# Fitting a minibinder to the strand edge of TusB

The surface covered by this 64-residue minibinder is the edge of a β-sheet, flanked by helices that present largely hydrophobic side chains. It belongs to the sulfurtransferase complex subunit TusB from Methanobacteriales.

Target sequence: MRVGYIVTKTPAENGFNTFMQFLKLYMKKEEVYVYLIGDGVYCARKGHQQSVKIQKIIENGRLYALSEDLAARGISPGQTFPGTEIIPGYPELVVSIMEDMAQVLTF

Starting binder: SNEWEVSVEEVGDIVLLRLKKGKKEFIFVFPKEEEEKVKEIAKKLKKNPSQVDTYILYYLLFGN

Modelled complex:
């Protein structure tokens, strides 16, 4: 069963901690799919205090960041963690979430 | 069932909006401070379950 995690919070927000608590319950048993949108794209930018946790997601699953949200915040592809997959637009995001995921959690 | 089922669950300091249709489930996690807003959303969606797909898409486009 594929479980998707939509994250709209920065690494500094309480919602990020809640996301990580849920993710910890599933990461041992399931391949995780994390979709960074809105302010959540800051999670993909190298250098923040939660970097090790993001790198663990990339190692054990998939990390996606929405292209237009990165661009709106001035984050270039070179500033993101290696292994971050860029989703080019909302149509591709919606298809990935709606067609490929059985359960979707949004933070 | 082929209809969206809508429920609200309070767990500690968070509130969950659960939207389920068959085997597909969306869970929106909110801080408890937003509980009143979540209950209003749930009330609207329970009245019009056919609008749940629109709500999910709207949230992805505008709600974050």
């Amino acid at each position: 069963m594929r479980v998707g995690y939509i994250v709209t919070k920065t690494p500094a927000e309480n919602g990020f901690n809640t996301f990580m608590q849920f993710l910890k319950l599933y990461m041992k048993k399931e391949e995780v799919y994390v979709y960074l949108i809105g302010d959540g794209v800051y999670c993909a930018r190298k250098g923040h205090q939660q970097s090790v946790k993001i790198q663990k997601i990339i190692e054990n699953g998939r990390l996606y960041a929405l292209s237009e949200d990165l661009a709106a915040r001035g984050i270039s592809p070179g500033q993101t963690f290696p292994g971050t997959e860029i989703i080019p637009g909302y149509p591709e995001l919606v298809v990935s979430i709606m067609e490929d995921m059985a359960q979707v959690l949004t933070f | 069932s082929n209809e969206w089922e809508v429920s609200v669950e309070e767990v500690g300091d968070i509130v969950l909006l659960r939207l389920k249709k068959g085997k597909k489930e969306f869970i929106f996690v909110f801080p408890k401070e937003e509980e009143e807003k979540v209950k209003e959303i749930a009330k609207k969606l329970k009245k019009n379950p056919s609008q749940v797909d629109t709500y999910i898409l709207y949230y992805l486009l505008f709600g974050n």

The binder's third strand pairs with this edge, using the backbone of Glu25, Ile27 and Val29 to hydrogen-bond with target Ala102, Val104 and Thr106. Its second strand reaches target Thr18 and Phe22, while its second helix lies against target Tyr90, Val94 and Ile97.

All structures here are computed, and every effect on binding is a prediction drawn from them rather than a measurement. Each step swaps binder residues in the parent, the best design so far, and only a variant that ranks higher replaces it.

## The paired strand and its neighbors

Step 1 combines Glu25Leu, Ile27Phe, Phe28Val and Leu61His, and ranks far lower than the parent. The backbone pairing survives, but Leu25 cannot keep glutamate's hydrogen bond to target Gln103, and the short Val28 hardly reaches target Thr106. Phe27 still rests on target Leu105, and His61 on target Tyr90. Poorer side-chain fit along the strand may be responsible, though no single swap can be blamed.

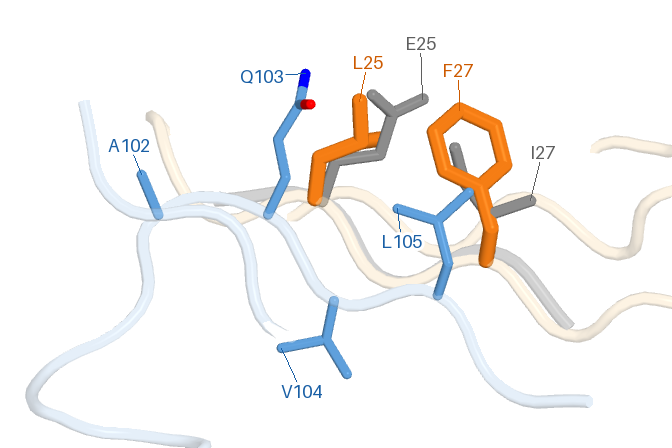
Ile27Phe and Glu25Leu beside target Ala102 to Leu105, with old side chains in gray, new ones in orange and target residues in blue. These views use one predicted model apiece and draw its polar contacts as dashes; the description keeps to bonds found in a majority of the models.

Step 2, Phe28Asp, is predicted to be damaging. The ring that lay against target Thr106 gives way to a carboxylate that hydrogen-bonds with it. The new bond probably fails to repay the lost packing and the cost of drawing a charge out of water.

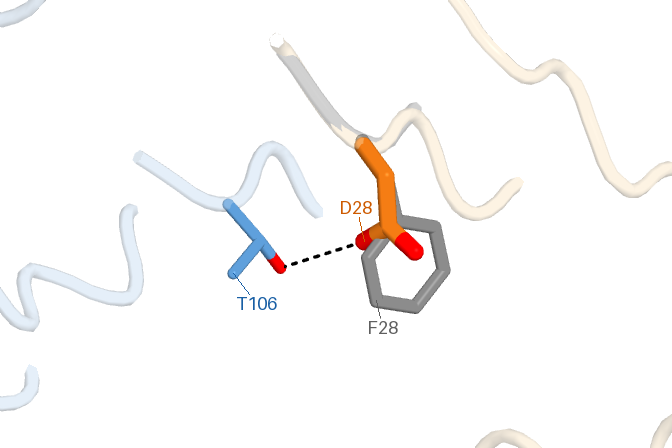
Phe28Asp next to target Thr106.

In step 3, Ile27Asp, Phe28Arg, Val29Met and Leu61Gln together rank far lower. Asp27 trades packing against target Leu105 for a hydrogen bond to target Gln103, and Arg28 only grazes target Thr106. Met29 spreads onto target Phe22 and Leu105, while Gln61 stays on target Tyr90. Placing charges where the strand was hydrophobic is a plausible cause, but the larger side chain at position 29 could also contribute.

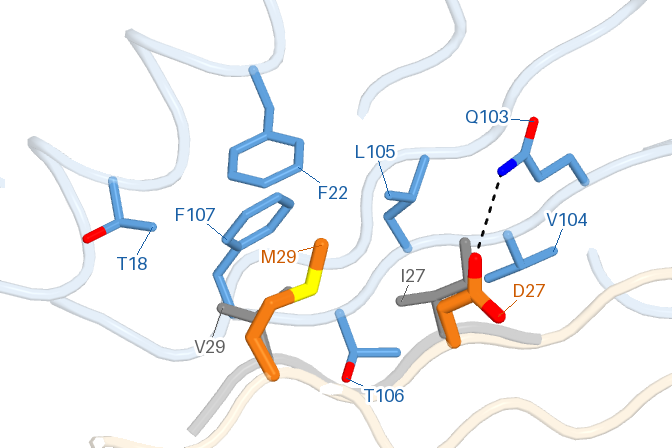
Ile27Asp and Val29Met with target Thr18, Phe22 and Gln103 to Phe107.

Step 4 introduces Ile14Glu, Leu16Met, Glu25Ser and Ile27His, and the variant ranks lower. On the second strand, Glu14 hydrogen-bonds to target Thr18 but gives up target Phe22, against which Met16 now settles. On the third, Ser25 loses the bond to target Gln103, and His27 remains against target Leu105. More polar side chains at positions 14 and 27 may suit this surface poorly, although their effects are not isolated.

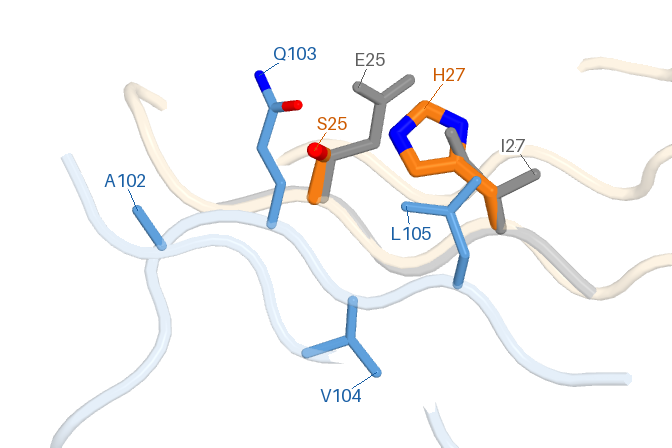
Ile27His and Glu25Ser along target Ala102 to Leu105.

Lys24Ile, Phe26Met, Val29Phe and Tyr59Phe make up step 5, which is predicted to be severely damaging. The binder can no longer be placed reliably, so only the old contacts offer clues. In the parent, Lys24 hydrogen-bonds to the target backbone, Phe26 nestles among target Ile97, Met98 and Val104, Val29 meets target Phe107, and Tyr59 meets target Thr106. Disturbing any of these could matter.

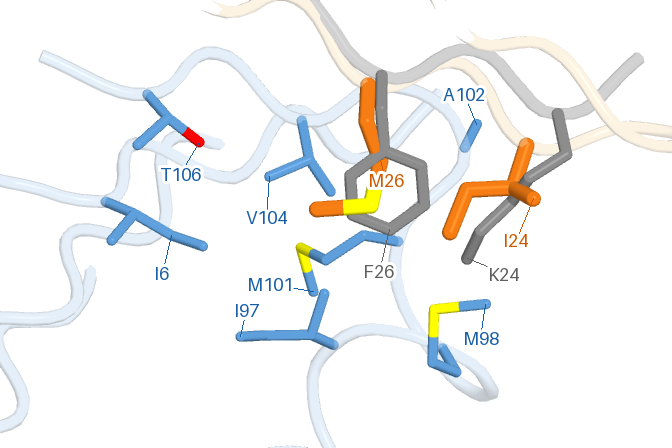
Lys24Ile and Phe26Met with nearby target residues, including Ile97, Met98, Met101 and Val104.

Step 6, Leu16Val, is predicted to be tolerated, and the parent stays. Leucine only brushes target Phe22 from the second strand, and valine makes no lasting contact, so there appears to be little to lose.

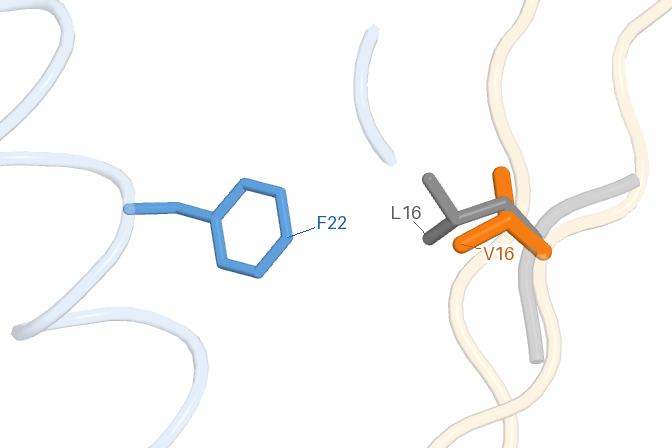
Leu16Val near target Phe22.

With Ile27Glu alone, step 7 ranks lower. Glu27 keeps the backbone pairing and still lies against target Leu105, but it sets a charge beside a hydrocarbon side chain. Elsewhere, Lys24 stops packing against target Met98 and Glu25 loses its bond to target Gln103. Isoleucine, which is hydrophobic and favors β-strands, is probably the better match.

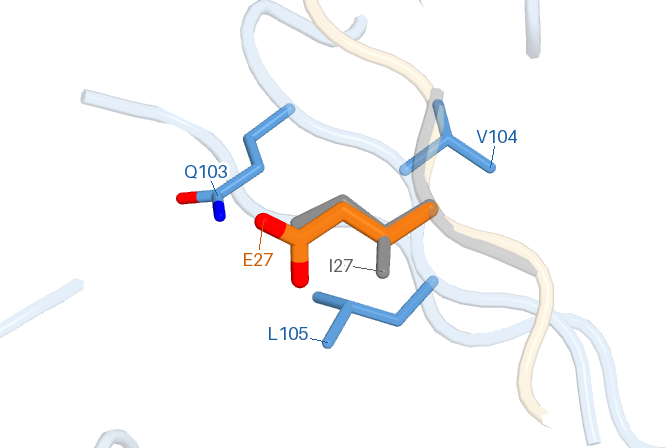
Ile27Glu beside target Gln103, Val104 and Leu105.

Step 8 brings Ile14Val, Leu16Val, Glu25Asp and Asn64Gln, and ranks about level with the parent, which is retained. The valines largely withdraw from target Thr18 and Phe22, while Val29 picks up contact with the latter. Asp25 preserves the hydrogen bond to target Gln103, and Gln64 stays against target Thr8 and Ile37. These positions seem to accept conservative swaps, at least in combination.

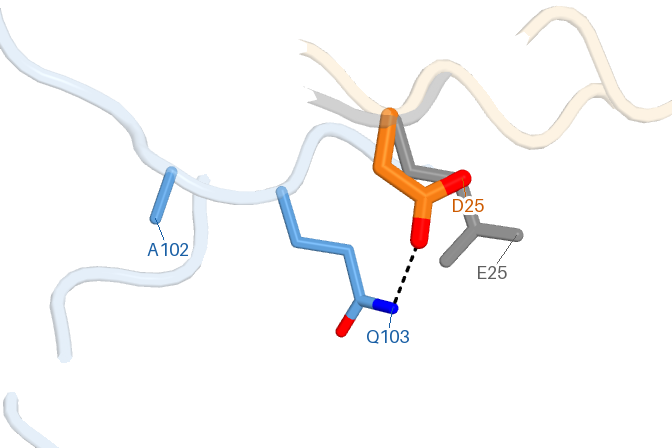
Glu25Asp with target Ala102 and Gln103.

## The ends of the paired strand

Step 9 is Val29Leu, and it ranks far lower. Locally, leucine keeps the backbone bond to target Thr106 and the contact with target Phe107, and adds target Phe22. Farther away, Lys24 loses its bond to target Ile97 and its packing against target Met98, and Leu60 parts from target Ile97. One reading is that a longer side chain without valine's β-branch shifts the whole binder. A contact gained in one place must be weighed against the rest of the interface.

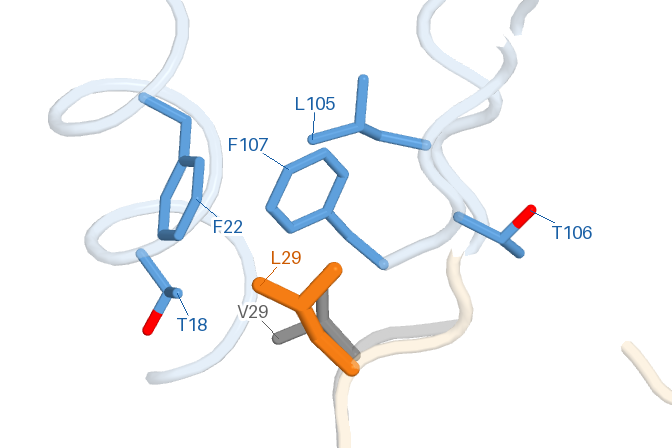
Val29Leu among target Thr18, Phe22, Leu105, Thr106 and Phe107.

Val29Glu, in step 10, is predicted to be severely damaging. No dependable binding arrangement emerges, so new contacts cannot be assigned. A carboxylate is presumably ill suited to valine's place against target Phe107. Taken with the leucine result, this suggests that both shape and hydrophobicity matter, consistent with the earlier combinations containing methionine or phenylalanine here.

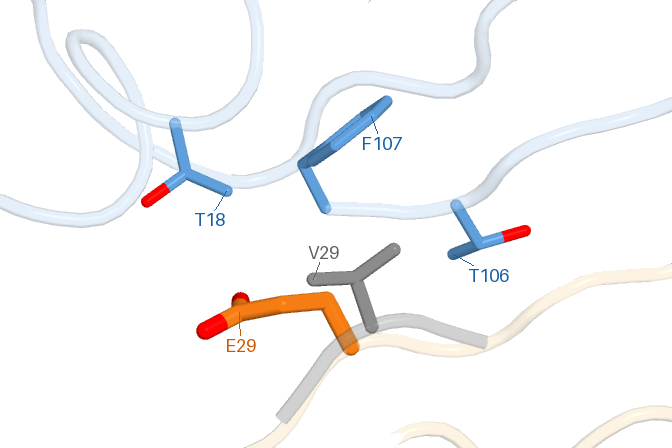
Val29Glu with target Thr18, Thr106 and Phe107.

Step 11, Lys23Arg, leaves the ranking essentially unchanged and is not carried forward. From the loop before the strand, either positively charged side chain merely skims target Ala102.

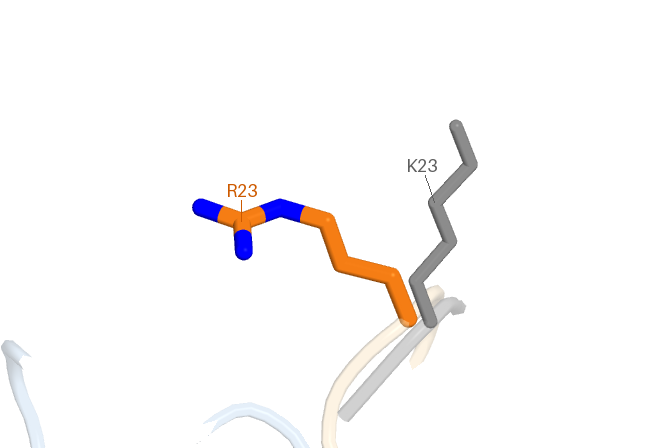
Lys23Arg, with no target residue close enough to be drawn.

## The helical face and the adjoining sheet

Step 12, Leu61Arg, ranks higher and becomes the parent. This residue in the binder's second helix lies against target Tyr90 both before and after the swap. Arginine can lay its flat, charged tip on an aromatic ring, but the contacts alone do not explain the gain. Histidine and glutamine also reached this tyrosine, though only alongside other swaps, so they offer no clean comparison.

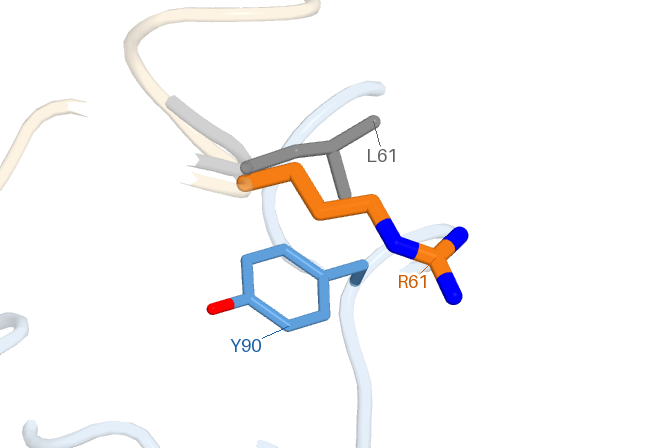
Leu61Arg beside target Tyr90.

In step 13, Lys24Gly is predicted to be damaging. Lysine hydrogen-bonds to the backbone of target Ile97, Met98 and Met101, where a helix ends, and lies along target Met98, Met101 and Ala102. Glycine retains only a faint touch on that alanine. Exposed carbonyls at a helix's C-terminus welcome a positive charge, so losing this cap is a likely cause. Glycine's flexibility may also loosen the strand.

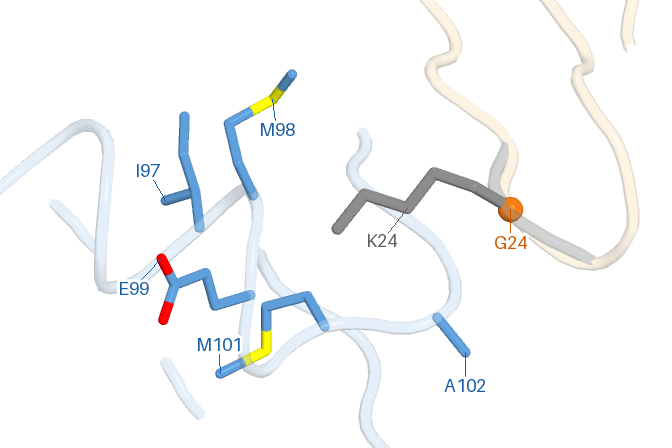
Lys24Gly with target Ile97, Met98, Glu99, Met101 and Ala102.

Tyr59Trp, in step 14, is predicted to be advantageous and joins Arg61 in the parent. Where tyrosine reaches from the second helix to target Thr106 alone, tryptophan also covers target Ile6, Thr8 and Ile37. Val29 gains target Phe22, although Lys24 and Leu60 lose packing against target Met101 and Ile97, respectively. The broader ring probably helps by burying more of the target's sheet.

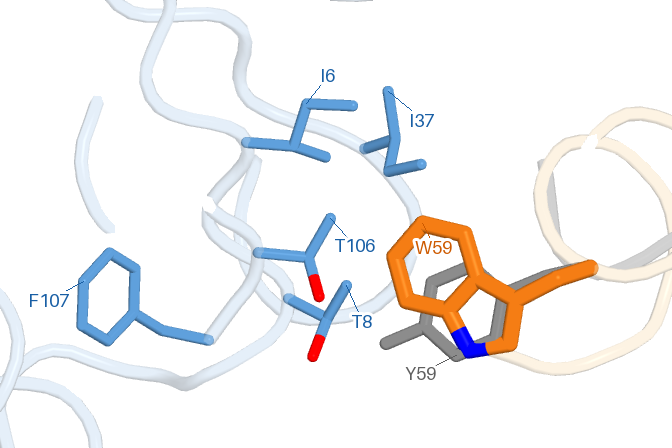
Tyr59Trp among target Ile6, Thr8, Ile37, Thr106 and Phe107.

Step 15, Phe28Tyr, ranks about the same, so phenylalanine stays. The ring still rests on target Thr106, while Asn64 gains target Gly38 and Trp59 loses target Ile6. Set beside the aspartate result, this suggests that the aromatic ring is what counts and that a hydroxyl adds little.

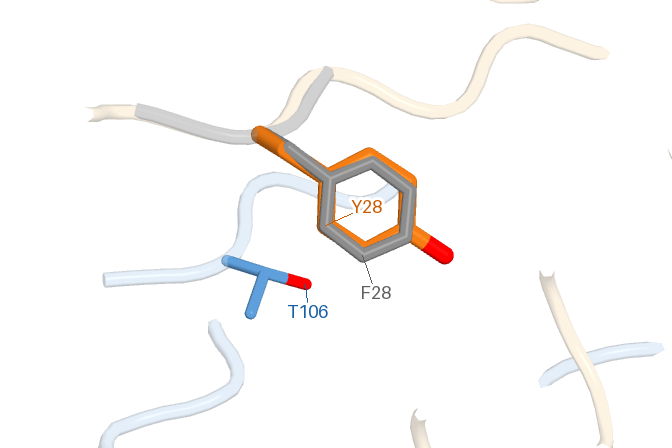
Phe28Tyr next to target Thr106.

Step 16 combines Ser7Arg, Val8Phe, Asp53Glu and Gly63Pro, ranks higher, and becomes the parent. Binder positions 7 and 8, in the first strand, make no persistent target contact before or after, and helical position 53 still only grazes target Met98. In the loop after that helix, Pro63 takes over from Asn64 against target Thr8 and Ile37, which glycine did not engage. Lys24 also regains its packing against target Met101. Proline may stiffen the loop while offering a nonpolar surface, but the credit belongs to the group.

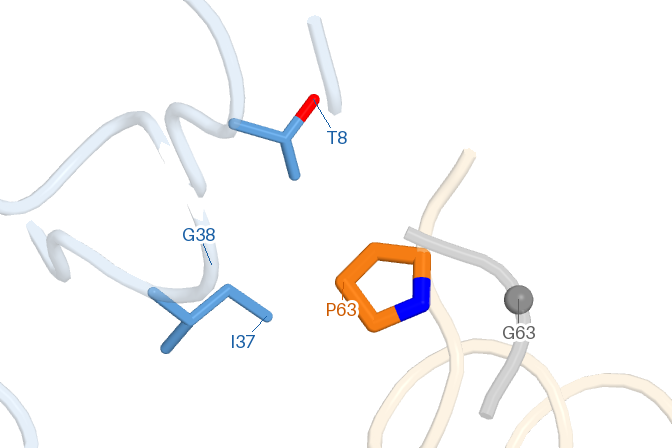
Gly63Pro beside target Thr8, Ile37 and Gly38.

## The interface as a whole

The best design is the product of step 16. It carries Ser7Arg, Val8Phe, Asp53Glu, Tyr59Trp, Leu61Arg and Gly63Pro, ranks far higher than the starting binder, and has a confidently predicted interface.

Final binder: SNEWEVRFEEVGDIVLLRLKKGKKEFIFVFPKEEEEKVKEIAKKLKKNPSQVETYILYWLRFPN

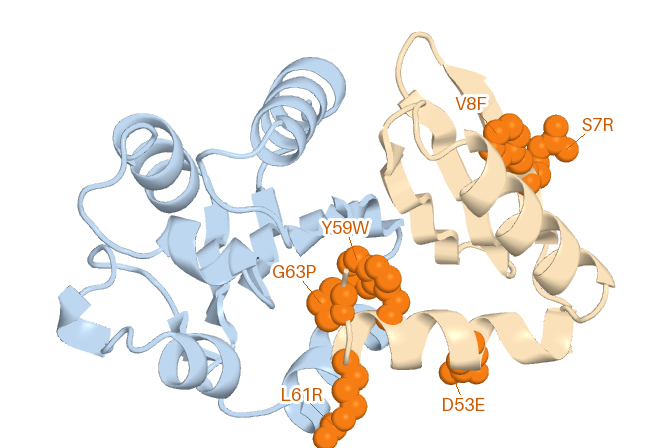
The final complex, with the target in pale blue, the binder in pale orange and side chains that differ from the start as orange spheres.

The predictions favor a binder strand paired with target Ala102, Val104 and Thr106. Along it, they favor lysine at position 24 to cap the target helix, a hydrophobic residue such as isoleucine at 27, an aromatic ring at 28 and compact valine at 29. Phe26 and an acidic residue at 25 also hold contacts in the best design, though neither is tested alone. Binder positions 16 and 23 appear to tolerate conservative swaps.

Beyond the strand, the predictions favor tryptophan at 59 over the target's sheet and arginine at 61 against target Tyr90, with proline at 63 supported only as part of a combination. They argue against removing the Lys24 side chain, placing acidic residues at 27, 28 or 29, and enlarging Val29, even to leucine.